Client: The target is a putative adenylate kinase from a Euryarchaeota archaeon.

Target sequence: MTRRSGAKTRKKVASRERACCQRGPGDGVASVNPANEDHGPYQRSSAATHLSRSRLCDGVHVALTGTPGTGKSSVGVALERRGYVVIDLDELARREGLIVGRDEARQTDEIDVDALRRAVRVPAKIAFLKGHYSHLMDVNLAIVLRCRPSVLRSRLEERGWPEAKVRENVEAEAIDVILQEATSRLPFVFEIDTSNTTAAQTAERVLAILQGKREGHEPGSVDWSDEVLSWY

Starting minibinder: ELEELVNLFRQVDFDGLTADERREVRRAFFKALAEVKKEADDDDDDDDDEEEYERLKAAVREVSKILYENFGYELDVI

Here is the predicted structure of the unmutated complex.
């Protein structure tokens, strides 16, 4: 592979990135059940200003990720209405000048993922990082929103996206691209099928997963094989 | 046979293919898997239909994994 490995170019796989916290929130929070905070001052101490770059994460940081169109934004709004901090990574990348190029053929922006990871500041003990690359940040776990490819196609077409871009994202969802990327990086990854749920219902499921109600949400619990086989 | 189809797919040299050729190879293998499903659905005497369907799903997942590993597929920032 002769691809440039610089952080300034778009990467197909985030292989050079490492998770700051490879353990899930269960390591520090399995026995803790305060209202909205499920970790104590496990991290102590004098390094409060280095939250997102520390090997020892100072909080429960949750990637709310998934293919574009799976409902990340509406779920993020629902979580905010319940008092949770949600950081919009696309907005942060634009605000901090971290969009380093554009793939004109695909009509997509390229982000410096390493710089973004360093720029994330989490002002709360529990926070959601929202974006289809949020699992590449320093997070404790990822929740991957999934959407049946036929439903996803309709959602992306309603956004007015070009057919080629719609097709590419529908195919990515169908072959589990974000799920595979998240599981290759993080030890705690869960899935939620949003095809037939409201944003409020999905947000409730997100919070239940954080509280340990994880049955039926393990990696592989969402399977689009029947749709892929029907395409031909 | 499903295992033979998946093994053939593993042997494809993706580095030597253009993007369009990679798409055609992907299409051909998923189509072959779909044809296996259609043949299994037509066989009323096979009381292993549920087990065969699970094998088909496993084959689709394996092909999907190979596609991810070889195309280096990256979702765009949008």
């Amino acid at each position: 592979m002769t691809r440039r490995s610089g952080a300034k170019t778009r990467k197909k796989v985030a292989s050079r990135e490492r998770a700051c916290c490879q353990r899930g929130p269960g390591d520090g929070v399995a026995s803790v059940n305060p209202a909205n905070e499920d970790h104590g001052p496990y991290q102590r101490s004098s390094a409060a200003t280095h939250l997102s770059r520390s090997r020892l994460c100072d909080g429960v940081h949750v990637a709310l990720t998934g293919t574009p169109g799976t409902g990340k934004s509406s779920v993020g709004v629902a979580l905010e209405r319940r008092g949770y901090v949600v950081i919009d990574l696309d907005e942060l990348a634009r605000r901090e000048g971290l969009i380093v190029g554009r793939d004109e053929a695909r009509q997509t922006d390229e982000i410096d993922v390493d710089a973004l990871r360093r720029a994330v500041r989490v002002p709360a003990k529990i926070a959601f990082l929202k974006g289809h690359y949020s699992h590449l940040m320093d997070v404790n776990l990822a929740i991957v929103l999934r959407c049946r490819p036929s439903v996803l196609r309709s959602r992306l077409e309603e956004r007015g996206w070009p057919e080629a871009k719609v097709r590419e994202n529908v195919e990515a969802e169908a072959i589990d691209v974000i799920l595979q990327e998240a599981t290759s990086r993080l030890p705690f990854v869960f899935e939620i099928d949003t095809s037939n749920t409201t944003a409020a219902q999905t947000a409730e499921r997100v919070l239940a997963i954080l509280q340990g109600k994880r049955e039926g949400h393990e990696p592989g619990s969402v399977d689009w094989s029947d749709e892929v086989l029907s395409w031909y | 046979e499903l295992e033979e189809l998946v093994n053939l797919f593993r042997q494809v040299d993706f580095d030597g293919l253009t993007a369009d050729e990679r798409r055609e190879v992907r299409r051909a293998f998923f189509k072959a898997l779909a044809e296996v499903k259609k043949e299994a659905d037509d066989d009323d005497d096979d009381d292993d239909d549920e087990e065969e369907y699970e094998r088909l799903k496993a084959a689709v997942r394996e092909v999907s994994k190979i596609l991810y590993e070889n195309f280096g597929y990256e979702l765009d920032v949008i």

Consultant: All structures and outcomes here come from a prediction model, without experimental checks.

Client: How does the binder fare with A34L, K38Y and V60A?

Consultant: Predicted binding is weaker. Binder Ala34 sits against target Tyr232, with Lys38 grazing it, while Val60 contacts target Ser225, Val228 and Leu229. The variant has no reliable placement, so crowding near Tyr232 and lost packing at 60 are only possible explanations.

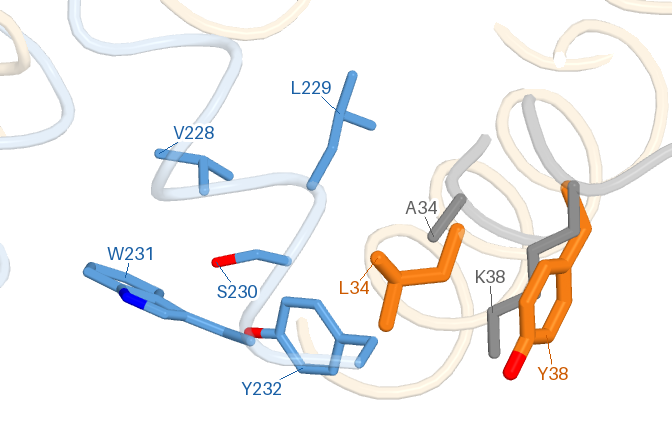
A34L and K38Y overlaid on the earlier pose near target Val228, Leu229 and Tyr232, with old side chains gray, new ones orange and target residues blue. Dashes in these pictures mark polar contacts in a single prediction; the text goes by what most predictions agree on, which may be fewer bonds.

Client: What about L56Y and V60H?

Consultant: This variant comes out behind in the prediction. Both positions are on binder helix 3, facing target Leu229, which Leu56 only brushes. The larger, more polar rings may suit that hydrophobic patch poorly, but no dependable pose emerges.

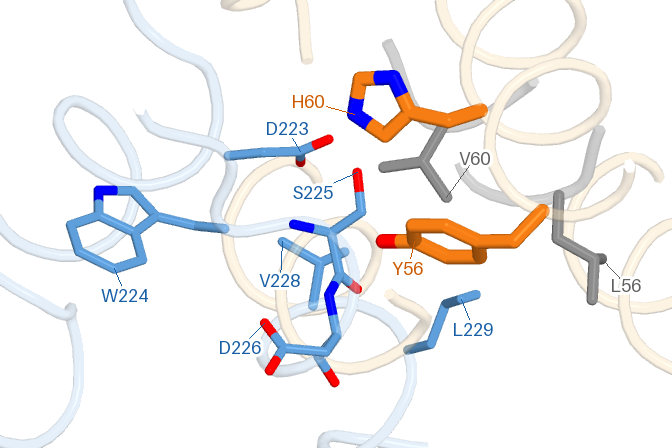
V60H and L56Y overlaid on the earlier pose near target Ser225, Val228 and Leu229.

Client: And R23F, R26L and Y68V?

Consultant: Predicted affinity increases greatly, making this the reference. On binder helix 2, Phe23 rests against target Glu171, where Arg23 had no consistent partner. Leu26 trades arginine's salt bridge with Glu171 for contact with target Ile175, and binder Arg27 takes over the bridge as the pose shifts. On helix 3, Tyr68 lay against target Gln180 and Glu181; Val68 meets Ile175, Val177 and Gln180. Better hydrophobic coverage of Ile175 plausibly helps, though the replacements cannot be credited separately.

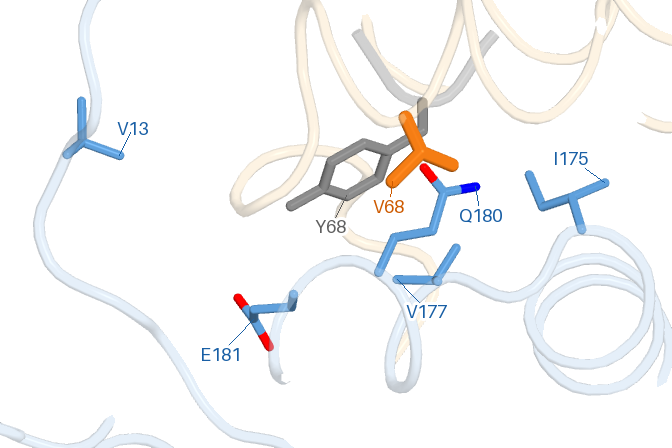
Y68V beside target Ile175, Val177, Gln180 and Glu181.

Client: What do Y73F and I78Q do?

Consultant: Predicted binding is essentially unchanged, so the reference stays. In the binder's tail, Phe73 keeps tyrosine's contact with target Glu181 but loses Leu136. Residue 78 leaves target His132 for Thr108 and Lys165, adding a hydrogen bond to Asn169. Gains and losses may cancel.

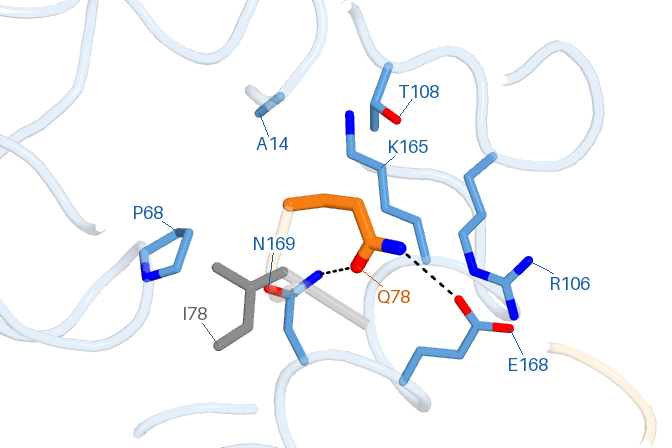
I78Q near target Thr108, Lys165 and Asn169.

Client: How about K38I, Y53R and E62W?

Consultant: Predicted affinity decreases sharply. In the reference, binder Tyr53 leans on target Leu229, Lys38 grazes target Tyr232, and Glu62 has no regular partner. Arginine may cover Leu229 less well than a ring, but the variant's placement is too uncertain to tell.

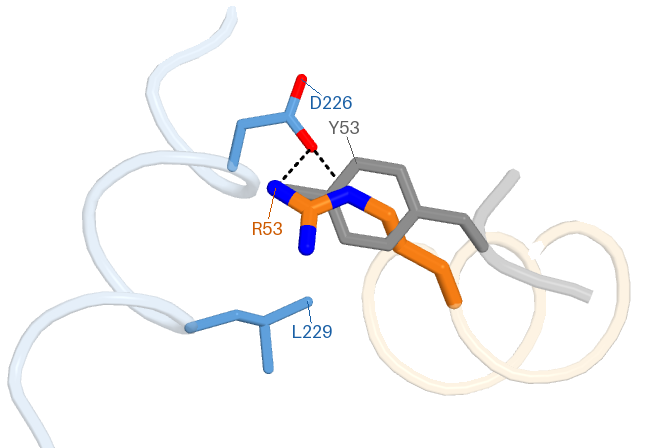
Y53R near target Asp226 and Leu229.

Client: What happens with R61E, E62I and G72A?

Consultant: The variant falls far behind in the prediction. Binder Arg61 forms a salt bridge with target Asp223, which glutamate would be expected to repel. In a different pose, Glu61 and Ile62 make no lasting contacts, although the Ala72 backbone gains a hydrogen bond to target Arg106.

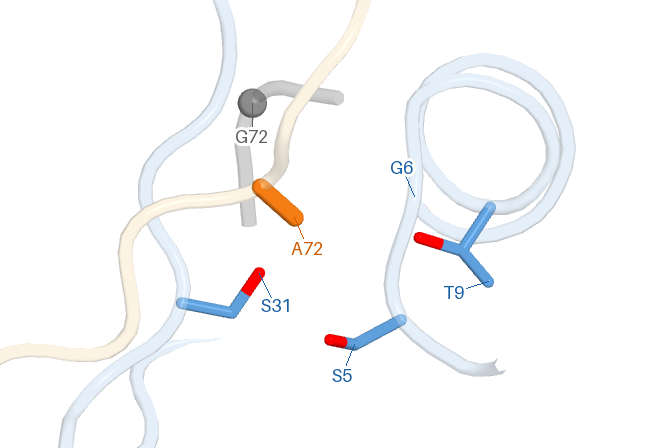
G72A near target Ser5, Gly6 and Thr9, with the old binder overlaid on the new pose.

Client: And K31E with R55E?

Consultant: Predicted binding weakens. Binder residue 31 still lies against target Tyr232, and 55 has no stable partner either way. The contacts offer no clear explanation, though added negative charge may be unwelcome at this acidic target surface.

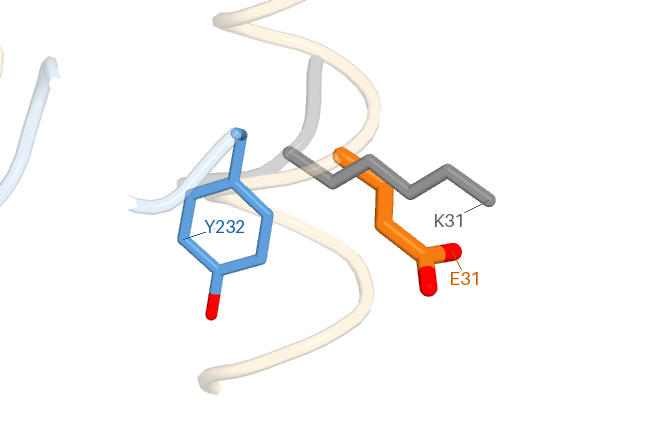
K31E beside target Tyr232.

Client: What about L26F, R61K and N70Y?

Consultant: Predicted affinity decreases. Binder Phe26 keeps leucine's contact with target Ile175 and adds Glu171, while Tyr70 loses asparagine's faint contacts. Lys61 pairs with target Asp176 instead of Asp223 as the pose shifts, so positive charge alone may not reproduce arginine's role.

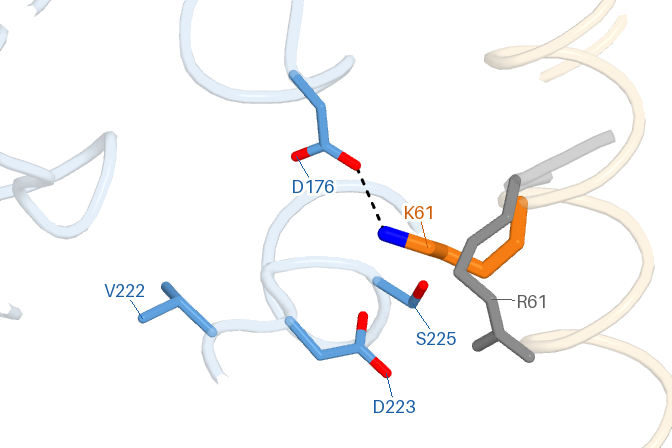
R61K near target Asp176 and Asp223.

Client: How do F23D, K31R and L75M fare?

Consultant: They come out behind in the prediction. Binder Asp23 gains a salt bridge with target Arg167, but puts negative charge beside Glu171, where phenylalanine packed. Arg31 has less contact with target Tyr232, and residue 75 leaves target Val177, merely brushing Asn169. Binder Leu26 also loses Ile175. The new bridge apparently cannot offset these losses.

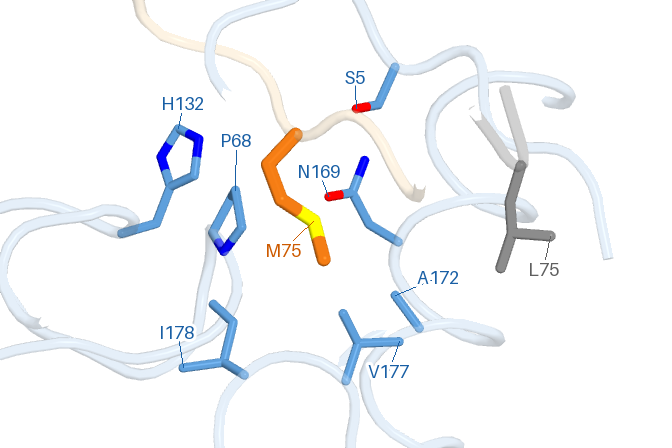
L75M near target Asn169 and Val177, with the old binder overlaid on the new pose.

Client: And R10D, S64K and V68Y?

Consultant: Predicted binding is weaker, despite new contacts. Binder Lys64 retains serine's contact with target Ile175 and adds salt bridges to Asp176 and Asp223, while Asp10 just grazes the target's N-terminus. Tyr68 keeps Gln180 but loses valine's contacts with Ile175 and Val177. That loss may matter more, consistent with the earlier variant containing Y68V.

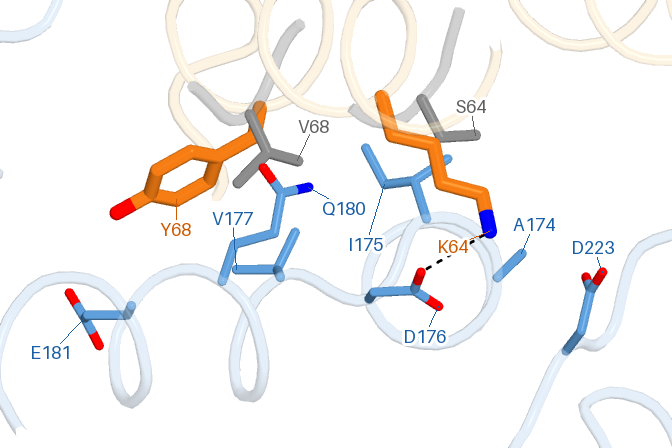
S64K and V68Y near target Ile175, Asp176, Val177, Gln180 and Asp223.

Client: What about L56A with Y73F?

Consultant: This pair comes out ahead in the prediction and becomes the reference. Binder Ala56 still touches target Leu229, and residue 73 exchanges target Leu136 for Gln180 while keeping Glu181. A smaller residue at 56 may let the helix settle better. Y73F earlier appeared in a neutral pair, which hints at L56A without isolating it.

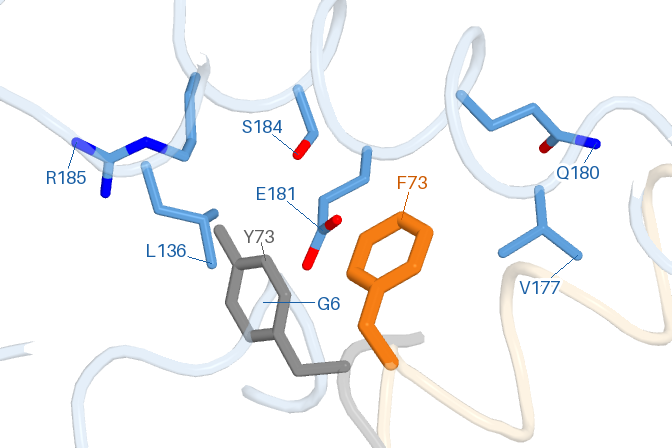
Y73F near target Leu136, Gln180 and Glu181.

Client: What comes of K57V, F73Y and V77F?

Consultant: Predicted binding is much weaker. In the reference, binder Lys57 lies against target Ser225 and Asp226, Phe73 against Gln180 and Glu181, and Val77 against Glu168, with a backbone hydrogen bond to Asn169. Valine lacks lysine's reach and charge, and Phe77 adds bulk, but without a trustworthy pose the cause is unresolved.

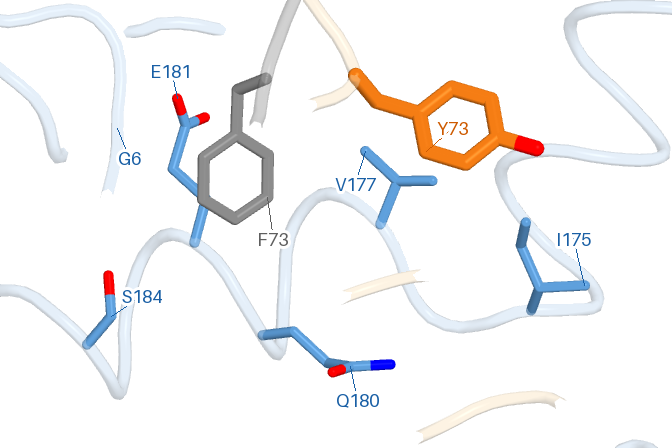
F73Y overlaid on the earlier pose near target Val177, Gln180 and Glu181.

Client: And F23A with R61E?

Consultant: Predicted affinity drops steeply, and no reliable pose is found. The replacements remove the binder ring covering target Glu171 and Ile175 and reverse the charge facing target Asp223. Both variants containing R61E fare very poorly, suggesting that an acid is unsuitable there.

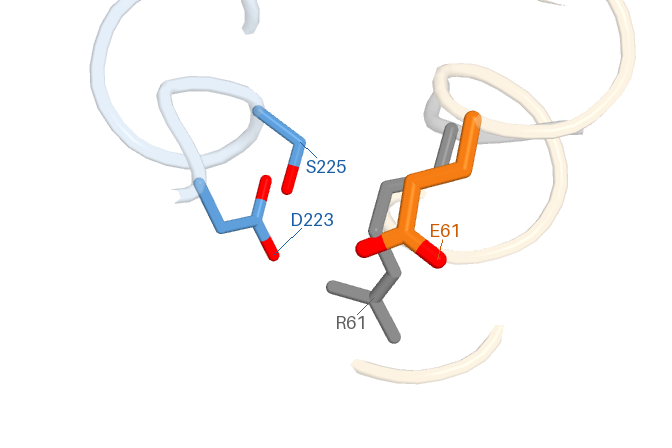
R61E near target Asp223 and Ser225.

Client: How about V60F and V77L?

Consultant: The prediction puts this variant behind. Binder Phe60 reaches target Ile175 and keeps Ser225 and Val228, but loses Leu229. Leu77 moves to target Arg106, giving up valine's contacts with Glu168 and Asn169. With alanine, histidine and phenylalanine all appearing in poorer variants, valine seems well sized for position 60.

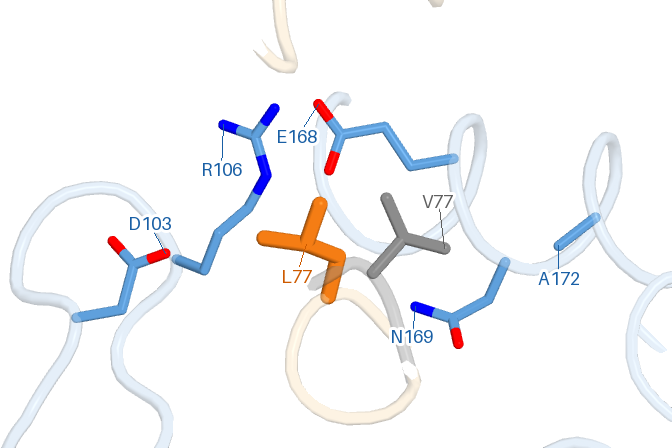
V77L near target Arg106, Glu168 and Asn169.

Client: What do F71L, F73Y and D76N do?

Consultant: Predicted binding is stronger, and this becomes the reference. Binder Asp76 had only glancing contacts; Asn76 hydrogen-bonds to the backbone of target Ile111, through both its side chain and backbone, and touches Val113. Unlike aspartate, its amide can donate a hydrogen bond, which may help seat the tail along this strand. Residue 73 moves from target Gln180 and Glu181 to Val177, and 71 has no steady contact before or after. No single replacement can take the credit.

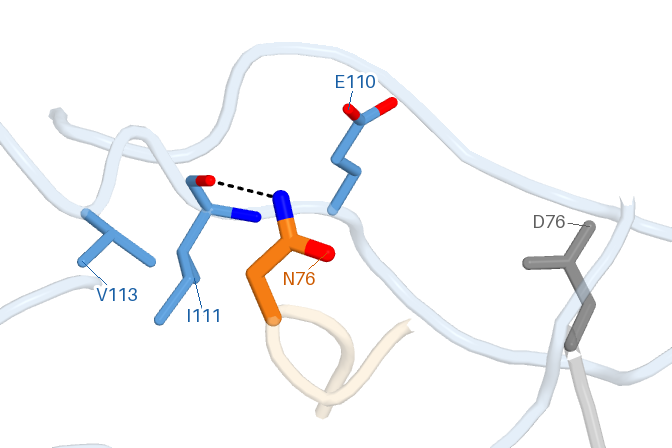
D76N near target Glu110, Ile111 and Val113, with the old binder overlaid on the new pose.

Client: And K31E with I78Q?

Consultant: Predicted affinity decreases greatly. Binder Glu31 loses target Tyr232. In this reference, binder Ile78 nestles among target Asp90, Arg94, Ile99, Ile111 and Tyr133, with a backbone hydrogen bond to Asp109; Gln78 makes only faint contacts. I78Q was tolerated in an earlier pair, perhaps because the tail had not yet occupied this pocket.

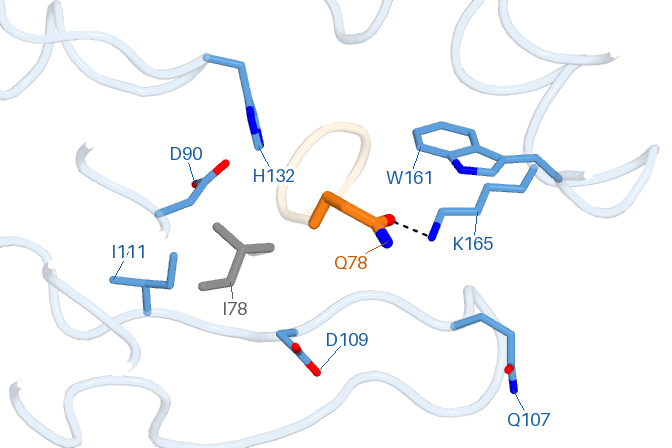
I78Q near target Asp90, Asp109, Ile111 and His132.

Client: What about R27S, N76M and I78Q?

Consultant: This variant lands far behind in the prediction. Binder Ser27 loses arginine's salt bridge to target Glu171, and Met76 loses the hydrogen bonds to target Ile111. Gln78 touches target His132 and Tyr133 but leaves the rest of the pocket. Any of these losses could contribute.

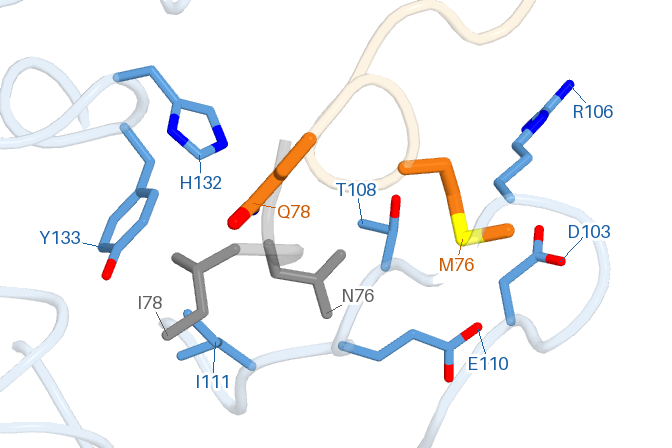
I78Q and N76M near target Ile111, His132 and Tyr133, with the old binder overlaid on the new pose.

Client: Which design is best overall?

Consultant: The one carrying R23F, R26L, L56A, Y68V, F71L and D76N, with 73 back to tyrosine. Its predicted binding is far stronger than the starting design's, and its interface is modelled with confidence.

Final sequence: ELEELVNLFRQVDFDGLTADERFEVLRAFFKALAEVKKEADDDDDDDDDEEEYERAKAAVREVSKILVENLGYELNVI

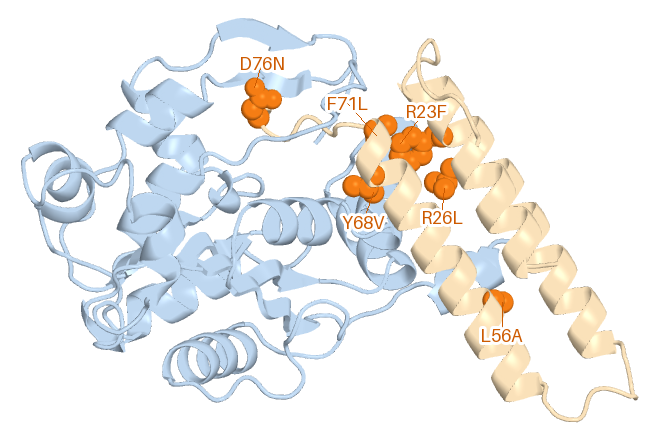
The final complex, with the target pale blue, the binder pale orange and side chains that differ from the start as orange spheres.

Client: What does this target want from a binder?

Consultant: The predictions favor hydrophobic coverage of two patches. Around target Ile175 and Val177, that means binder Phe23, Leu26 and a compact Val68. Around target Val228, Leu229 and Tyr232, it means binder Phe30, Tyr53 and Val60, with small residues at 34 and 56 and lysine at 31. They also favor binder Arg27 and Arg61 paired with target Glu171 and Asp223. In the tail, binder Asn76 supplies hydrogen bonds to target Ile111 and a hydrophobic Ile78 fills the neighboring pocket, while either tyrosine or phenylalanine can serve at 73.

Most of these preferences are inferred from combined replacements. On that evidence, the predictions argue against acids at binder positions 23, 31 and 61, resizing Val60, a large ring at 68, glutamine at 78 once the tail is seated, and extra salt bridges that cost hydrophobic packing.